# Nanobody Variants Against an Anti-Sigma Factor Antagonist

The target is an anti-sigma factor antagonist from Streptomycetaceae.

Target sequence: MFSDTDSITLTDVVQTQGCAMLRVAGKLDVSTEQQLQEHAGTLVDAGHHHLVLDLTALAFCDSRGLNCLLSLNWLCQRFNGELLLAAVGNRVLQMLALTGTQHVFRCYPTPGAALAAVPPEHRPVWPPTG

Starting nanobody, numbered sequentially rather than by an antibody scheme: QVQLQESGGGLVQAGGSLRLSCTTSGFTFGTKSLSWFRQAPGEEREFVGAIYISVSLTDYADSVKGRFTISRDNAKNTFYLQMNSLKTEDTAVYYCAKSNRYFPGGAIEYIDYWGQGTQVTVSS

Predicted complex (target, then binder):
Amino acid sequence: MFSDTDSITLTDVVQTQGCAMLRVAGKLDVSTEQQLQEHAGTLVDAGHHHLVLDLTALAFCDSRGLNCLLSLNWLCQRFNGELLLAAVGNRVLQMLALTGTQHVFRCYPTPGAALAAVPPEHRPVWPPTG
Amino acid sequence: QVQLQESGGGLVQAGGSLRLSCTTSGFTFGTKSLSWFRQAPGEEREFVGAIYISVSLTDYADSVKGRFTISRDNAKNTFYLQMNSLKTEDTAVYYCAKSNRYFPGGAIEYIDYWGQGTQVTVSS
Repeated sequence: MFSDTDSITLTDVVQTQGCAMLRVAGKLDVSTEQQLQEHAGTLVDAGHHHLVLDLTALAFCDSRGLNCLLSLNWLCQRFNGELLLAAVGNRVLQMLALTGTQHVFRCYPTPGAALAAVPPEHRPVWPPTG
Repeated sequence: QVQLQESGGGLVQAGGSLRLSCTTSGFTFGTKSLSWFRQAPGEEREFVGAIYISVSLTDYADSVKGRFTISRDNAKNTFYLQMNSLKTEDTAVYYCAKSNRYFPGGAIEYIDYWGQGTQVTVSS
């Protein structure tokens, strides 16, 4: 029989030499966080030190998912970049507020707003052409 | 099951060198950092240095910077601490550690696995 597997889908949306936007869909928890950390680490190692996570389709994030986001925030900052969160759902925003971590993250209402906060020399064209 | 085992500790004269090894056994998938800590009698466990996996990053505590070097053997599940120009204040039990997340090395609460420790004694 099946189970509704906990899953995460990661989509590379746009990249420049210094920036990457990654759409994160599904659930971010103990069973999925490693996929996000691995993918994001690869992007940061390739020079994309400003990492925008489009969370429009992120349905769930628990304390382990939060620790994953905190980890990636530190990683980006260590490379003189930053983690930017776009389109954070109300449930996730409430969790950030309850844990006192809302001010740790730079949160934006839309992917376009998050990309506008990336330094101009790294900022991708948005919306994408075509 | 993941296990970490340190080796290479011992007695060395000040100014000397020593290389510690940390061999991991069991499942190593997902490792994001490998680090060294040390603890002298009566003191808290202190960060020495870390190497981060899949990114080009190595960090060291100020007290060992320029004297200690961490390296990794990509084929052997082993990472090393090369300690040069040793001082009596480097005397401690040295522990290797790993984490499945990227966190600053001093963030001890995020270490997932610890070794059992190896004694380093630096005589004057």

Every structure and binding outcome here comes from computation, not from experiment.

## 1. K32H

If the binder carried K32H in CDR1, would it hold the target more firmly? No, far less firmly, according to the prediction. K32 lies against the target's Q37 and E38 and forms a salt bridge with E38, whereas histidine only grazes Q34. Binder residues L57, Y102 and F103 also lose interactions, despite some new packing by V55 and Y102. The cost may therefore reflect a disturbance across the loops more than the missing charge. The starting design remains the current lead.

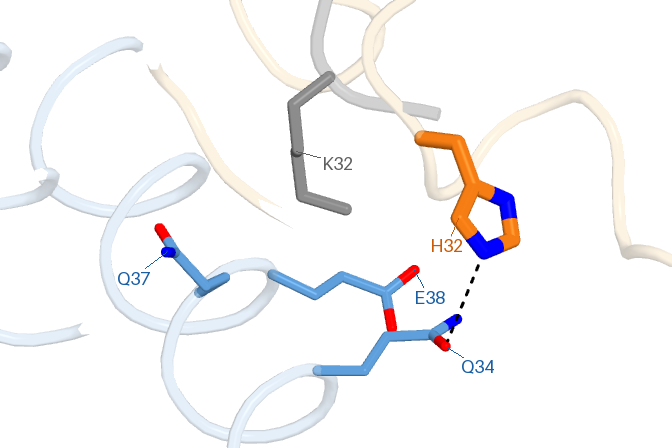
K32H beside target residues Q34, Q37 and E38, with the old side chain in gray, the new one in orange and the target's residues in blue. In every panel, a dashed line is a polar contact in that particular model; the description keeps to bonds found in a majority of the models.

## 2. S56K

Is S56K in CDR2 likely to make the binder stickier? No, predicted binding is about unchanged. A backbone hydrogen bond to the target's D45 gives way to a salt bridge with the same residue. One polar link plausibly just substitutes for another, and S56 stays.

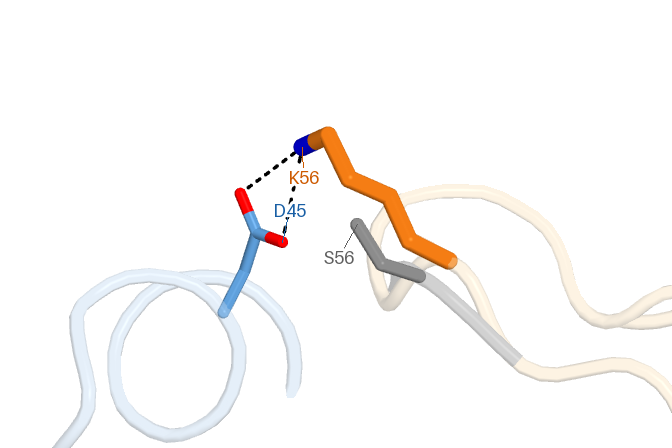
S56K beside the target's D45.

## 3. R101Y

Can a design with R101Y in CDR3 out-bind the current lead? Yes, it is predicted to. Arginine forms a salt bridge with the target's E33 and touches Q37 and N67, but its positive charge sits near that of the target's R64. Tyrosine hydrogen-bonds to both E33 and R64 and extends the packing to C68 and S71. A neutral ring with a hydroxyl probably suits this patch of mixed charge, removing repulsion while covering more surface. Elsewhere, the binder's S54 gains a hydrogen bond to the target's E38. R101Y is carried forward.

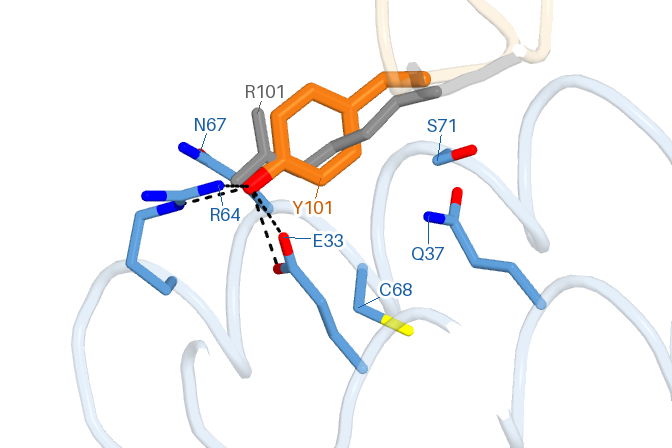
R101Y among target residues E33, Q37, R64, N67, C68 and S71.

## 4. D59N

How does D59N in CDR2 stack up against the current lead? It falls behind in predicted binding. Aspartate makes a salt bridge with the target's R78, while asparagine finds no lasting contact. Since the two side chains are nearly the same size, the negative charge is probably what matters. D59 is kept.

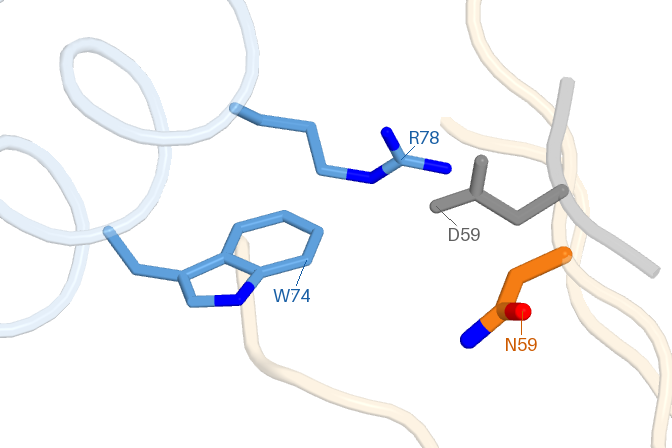
D59N with the target's W74 and R78.

## 5. S56H

Does S56H in CDR2 increase binding, decrease it or leave it unchanged? Computed binding is essentially unchanged. In the current lead, serine hydrogen-bonds to the target's D45 through both backbone and side chain. Histidine preserves those bonds and also leans on D45, to no evident benefit. Taken with the lysine design, this suggests a tolerant position, and serine remains.

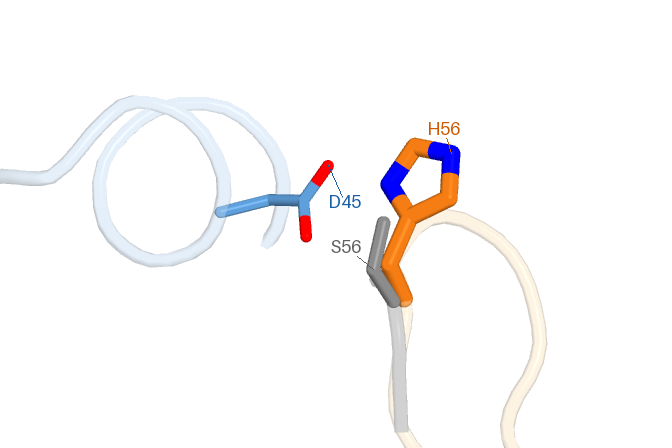
S56H next to the target's D45.

## 6. S54G

Would the binder grip more firmly with S54G in CDR2? Yes, the modelled grip is firmer. Serine's hydrogen bond to the target's E38 disappears, and glycine only brushes G41, T42 and D45. These contacts do not explain the gain, though glycine may let the loop adopt a more comfortable backbone shape. S54G joins R101Y in the current lead.

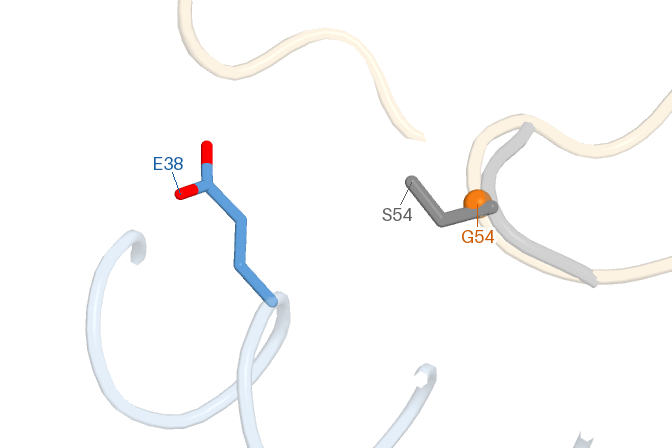
S54G with the target's E38.

## 7. V55L

Is V55L in CDR2 likely to give a stickier binder? No, it is predicted to be less sticky. Valine nestles against the target's G41, D45, L75 and F79. Leucine retains all but F79, and the binder's Y102 loses its packing against the target's S71. The longer side chain seems to fit this space less well, so V55 stays.

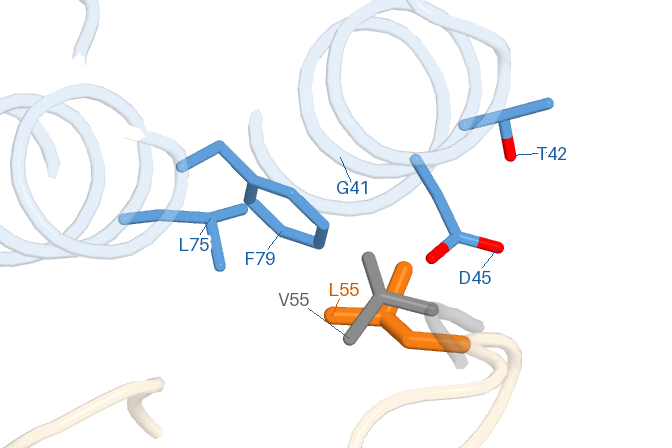
V55L among target residues G41, T42, D45, L75 and F79.

## 8. Y52I

Can the Y52I design, altered in CDR2, out-bind the current lead? No, it falls far short in the prediction. Both side chains rest on the target's W74, but their neighbours behave differently. The binder's V55 loses the target's G41 and L75, and S56 loses its backbone hydrogen bond to D45, while CDR3 picks up some contacts. The tyrosine ring may brace CDR2 in a way that isoleucine cannot. Y52 is retained.

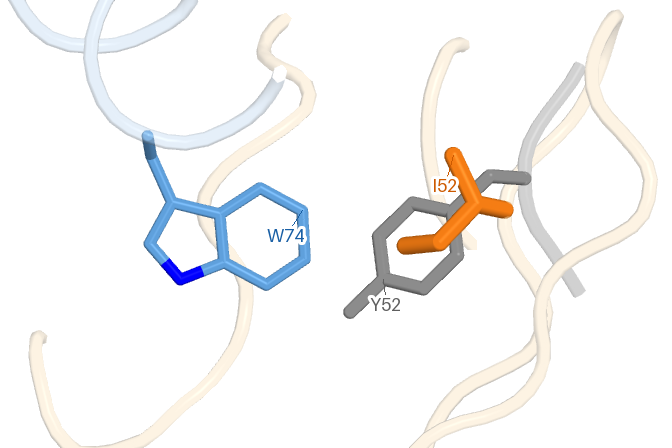
Y52I beside the target's W74.

## 9. F103P

Where does F103P in CDR3 stand against the current lead? Far behind on computed binding. Phenylalanine lies against the target's L70 and S71, whereas proline scarcely reaches W74. The binder also loses a hydrogen bond from S56 to D45 and the packing of Y102 on S71. Proline restricts the backbone and lacks an amide hydrogen, so a distorted loop may matter more than the missing ring. The mutation is dropped.

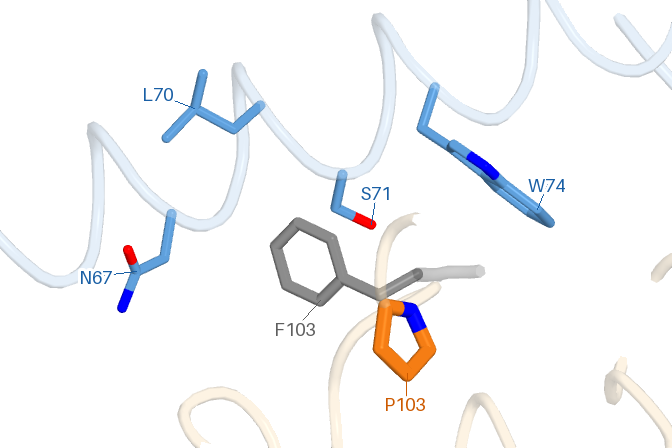
F103P with target residues N67, L70, S71 and W74.

## 10. Y101H

Is binding increased, decreased or unchanged by Y101H in CDR3? Decreased, the prediction says. Histidine keeps the hydrogen bond to the target's E33 and much of the packing, and adds Q37, but it loses the bond to R64 and the contact with C68. The shorter side chain apparently cannot span E33 and R64 as tyrosine does. Y101 stays.

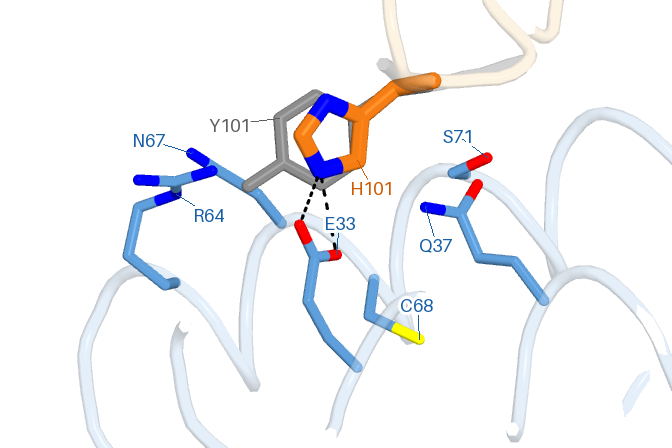
Y101H among target residues E33, Q37, R64, N67, C68 and S71.

## 11. L57F

With L57F in CDR2, would the binder hold on more tightly? No, its predicted hold is weaker. Phenylalanine touches the same target residues as leucine: W74, R78 and F79. However, the binder's D59 loses its salt bridge to R78, and V55 no longer rests on D45. The bulkier ring probably unsettles these neighbours, and leucine is kept.

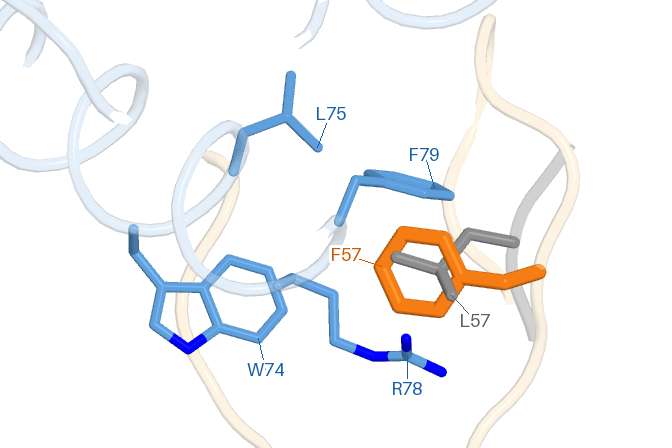
L57F with target residues W74, L75, R78 and F79.

## 12. Y102I

Should we expect a stickier binder from Y102I in CDR3? No, it is expected to be far less sticky. Isoleucine preserves the backbone hydrogen bond to the target's S71 and the contacts with W74 and L75, giving up only the packing on S71. That small difference hardly explains so large a drop. Perhaps a broad, flat ring covers this helical surface better than a short, branched chain. Y102 remains.

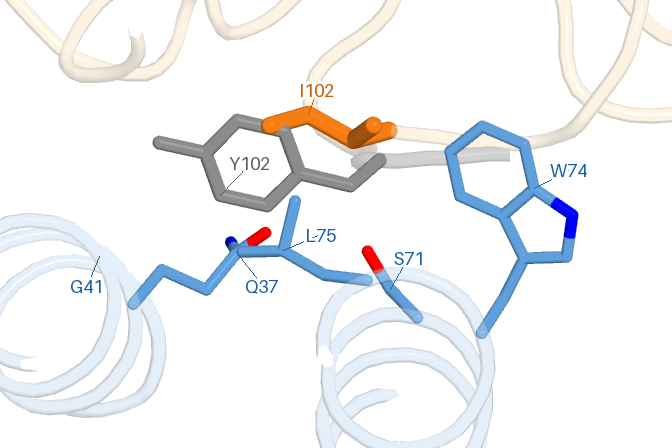
Y102I among target residues Q37, G41, S71, W74 and L75.

## 13. K32Y

Can a design with K32Y in CDR1 bind better than the current lead? Yes, in the model it can. Lysine's salt bridge to the target's E38 and hydrogen bond to Q34 both go, and tyrosine only skims Q37. Next door, however, the binder's T31 gains hydrogen bonds to Q34 and Q37. The benefit plausibly comes from repositioning CDR1 so that T31 engages, which does not happen with histidine. K32Y is carried forward.

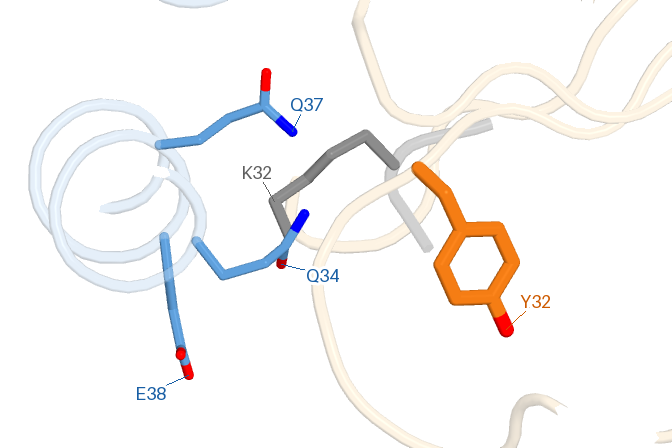
K32Y beside target residues Q34, Q37 and E38.

## 14. F103V

How does F103V in CDR3 compare with the current lead? Roughly level in predicted binding. Valine gives up phenylalanine's contacts with the target's L70 and S71 and merely grazes W74. Proline does much the same at a heavy cost, which points to its backbone constraint as the trouble, although the two designs come from different leads. F103 stays.

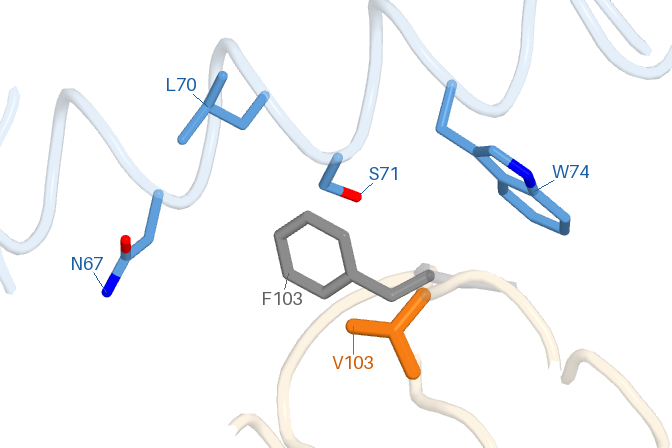
F103V with target residues N67, L70, S71 and W74.

## 15. P104M

Does P104M in CDR3 raise binding, lower it or leave it alone? It lowers predicted binding. Methionine sits against the target's W74 as proline does, and the binder's Y110 even gains contact with the target's N67. The contacts do not account for the decline, but proline's rigidity may help shape the loop at this position. P104 is kept.

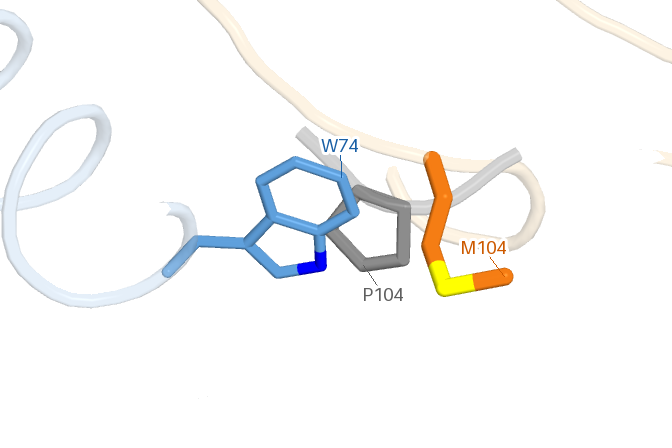
P104M beside the target's W74.

## What does this target want from a binder?

The best design overall combines K32Y, S54G and R101Y. It is predicted to bind far better than the start, and its interface is modelled with confidence.

Final sequence: QVQLQESGGGLVQAGGSLRLSCTTSGFTFGTYSLSWFRQAPGEEREFVGAIYIGVSLTDYADSVKGRFTISRDNAKNTFYLQMNSLKTEDTAVYYCAKSNYYFPGGAIEYIDYWGQGTQVTVSS

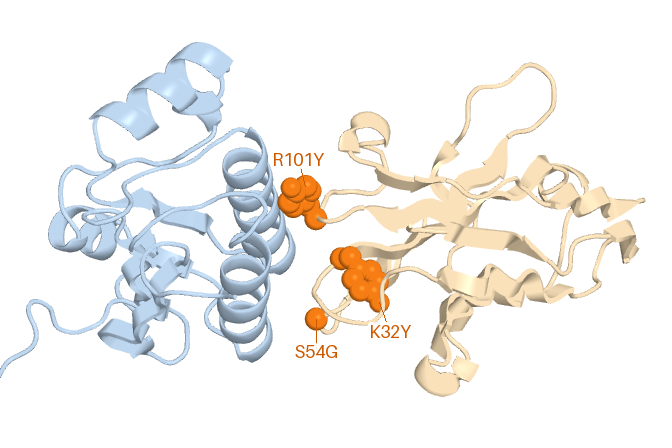
The whole final complex, with the target in pale blue, the binder in pale orange and the side chains that differ from the start as orange spheres.

On the helical surface around the target's W74, L75 and F79, the predictions favor aromatic rings at binder positions 52 and 102, modest aliphatic side chains at 55 and 57, and proline at 104. Among the charged residues, they favor an acid at binder position 59 facing the target's R78, and a neutral tyrosine at 101 long enough to link the target's E33 and R64.

Glycine at binder position 54 and tyrosine at 32 seem to help indirectly, the latter by letting T31 hydrogen-bond to the target's Q34 and Q37. Position 56 accepts several polar partners for the target's D45, and 103 tolerates valine.

The predictions argue against histidine at binder positions 32 or 101, extra bulk at 55 or 57, isoleucine at 52 or 102, losing the charge at 59, and proline at 103. They favor side chains that leave their neighbours well placed, since a mutation can keep its own contacts and still weaken modelled binding.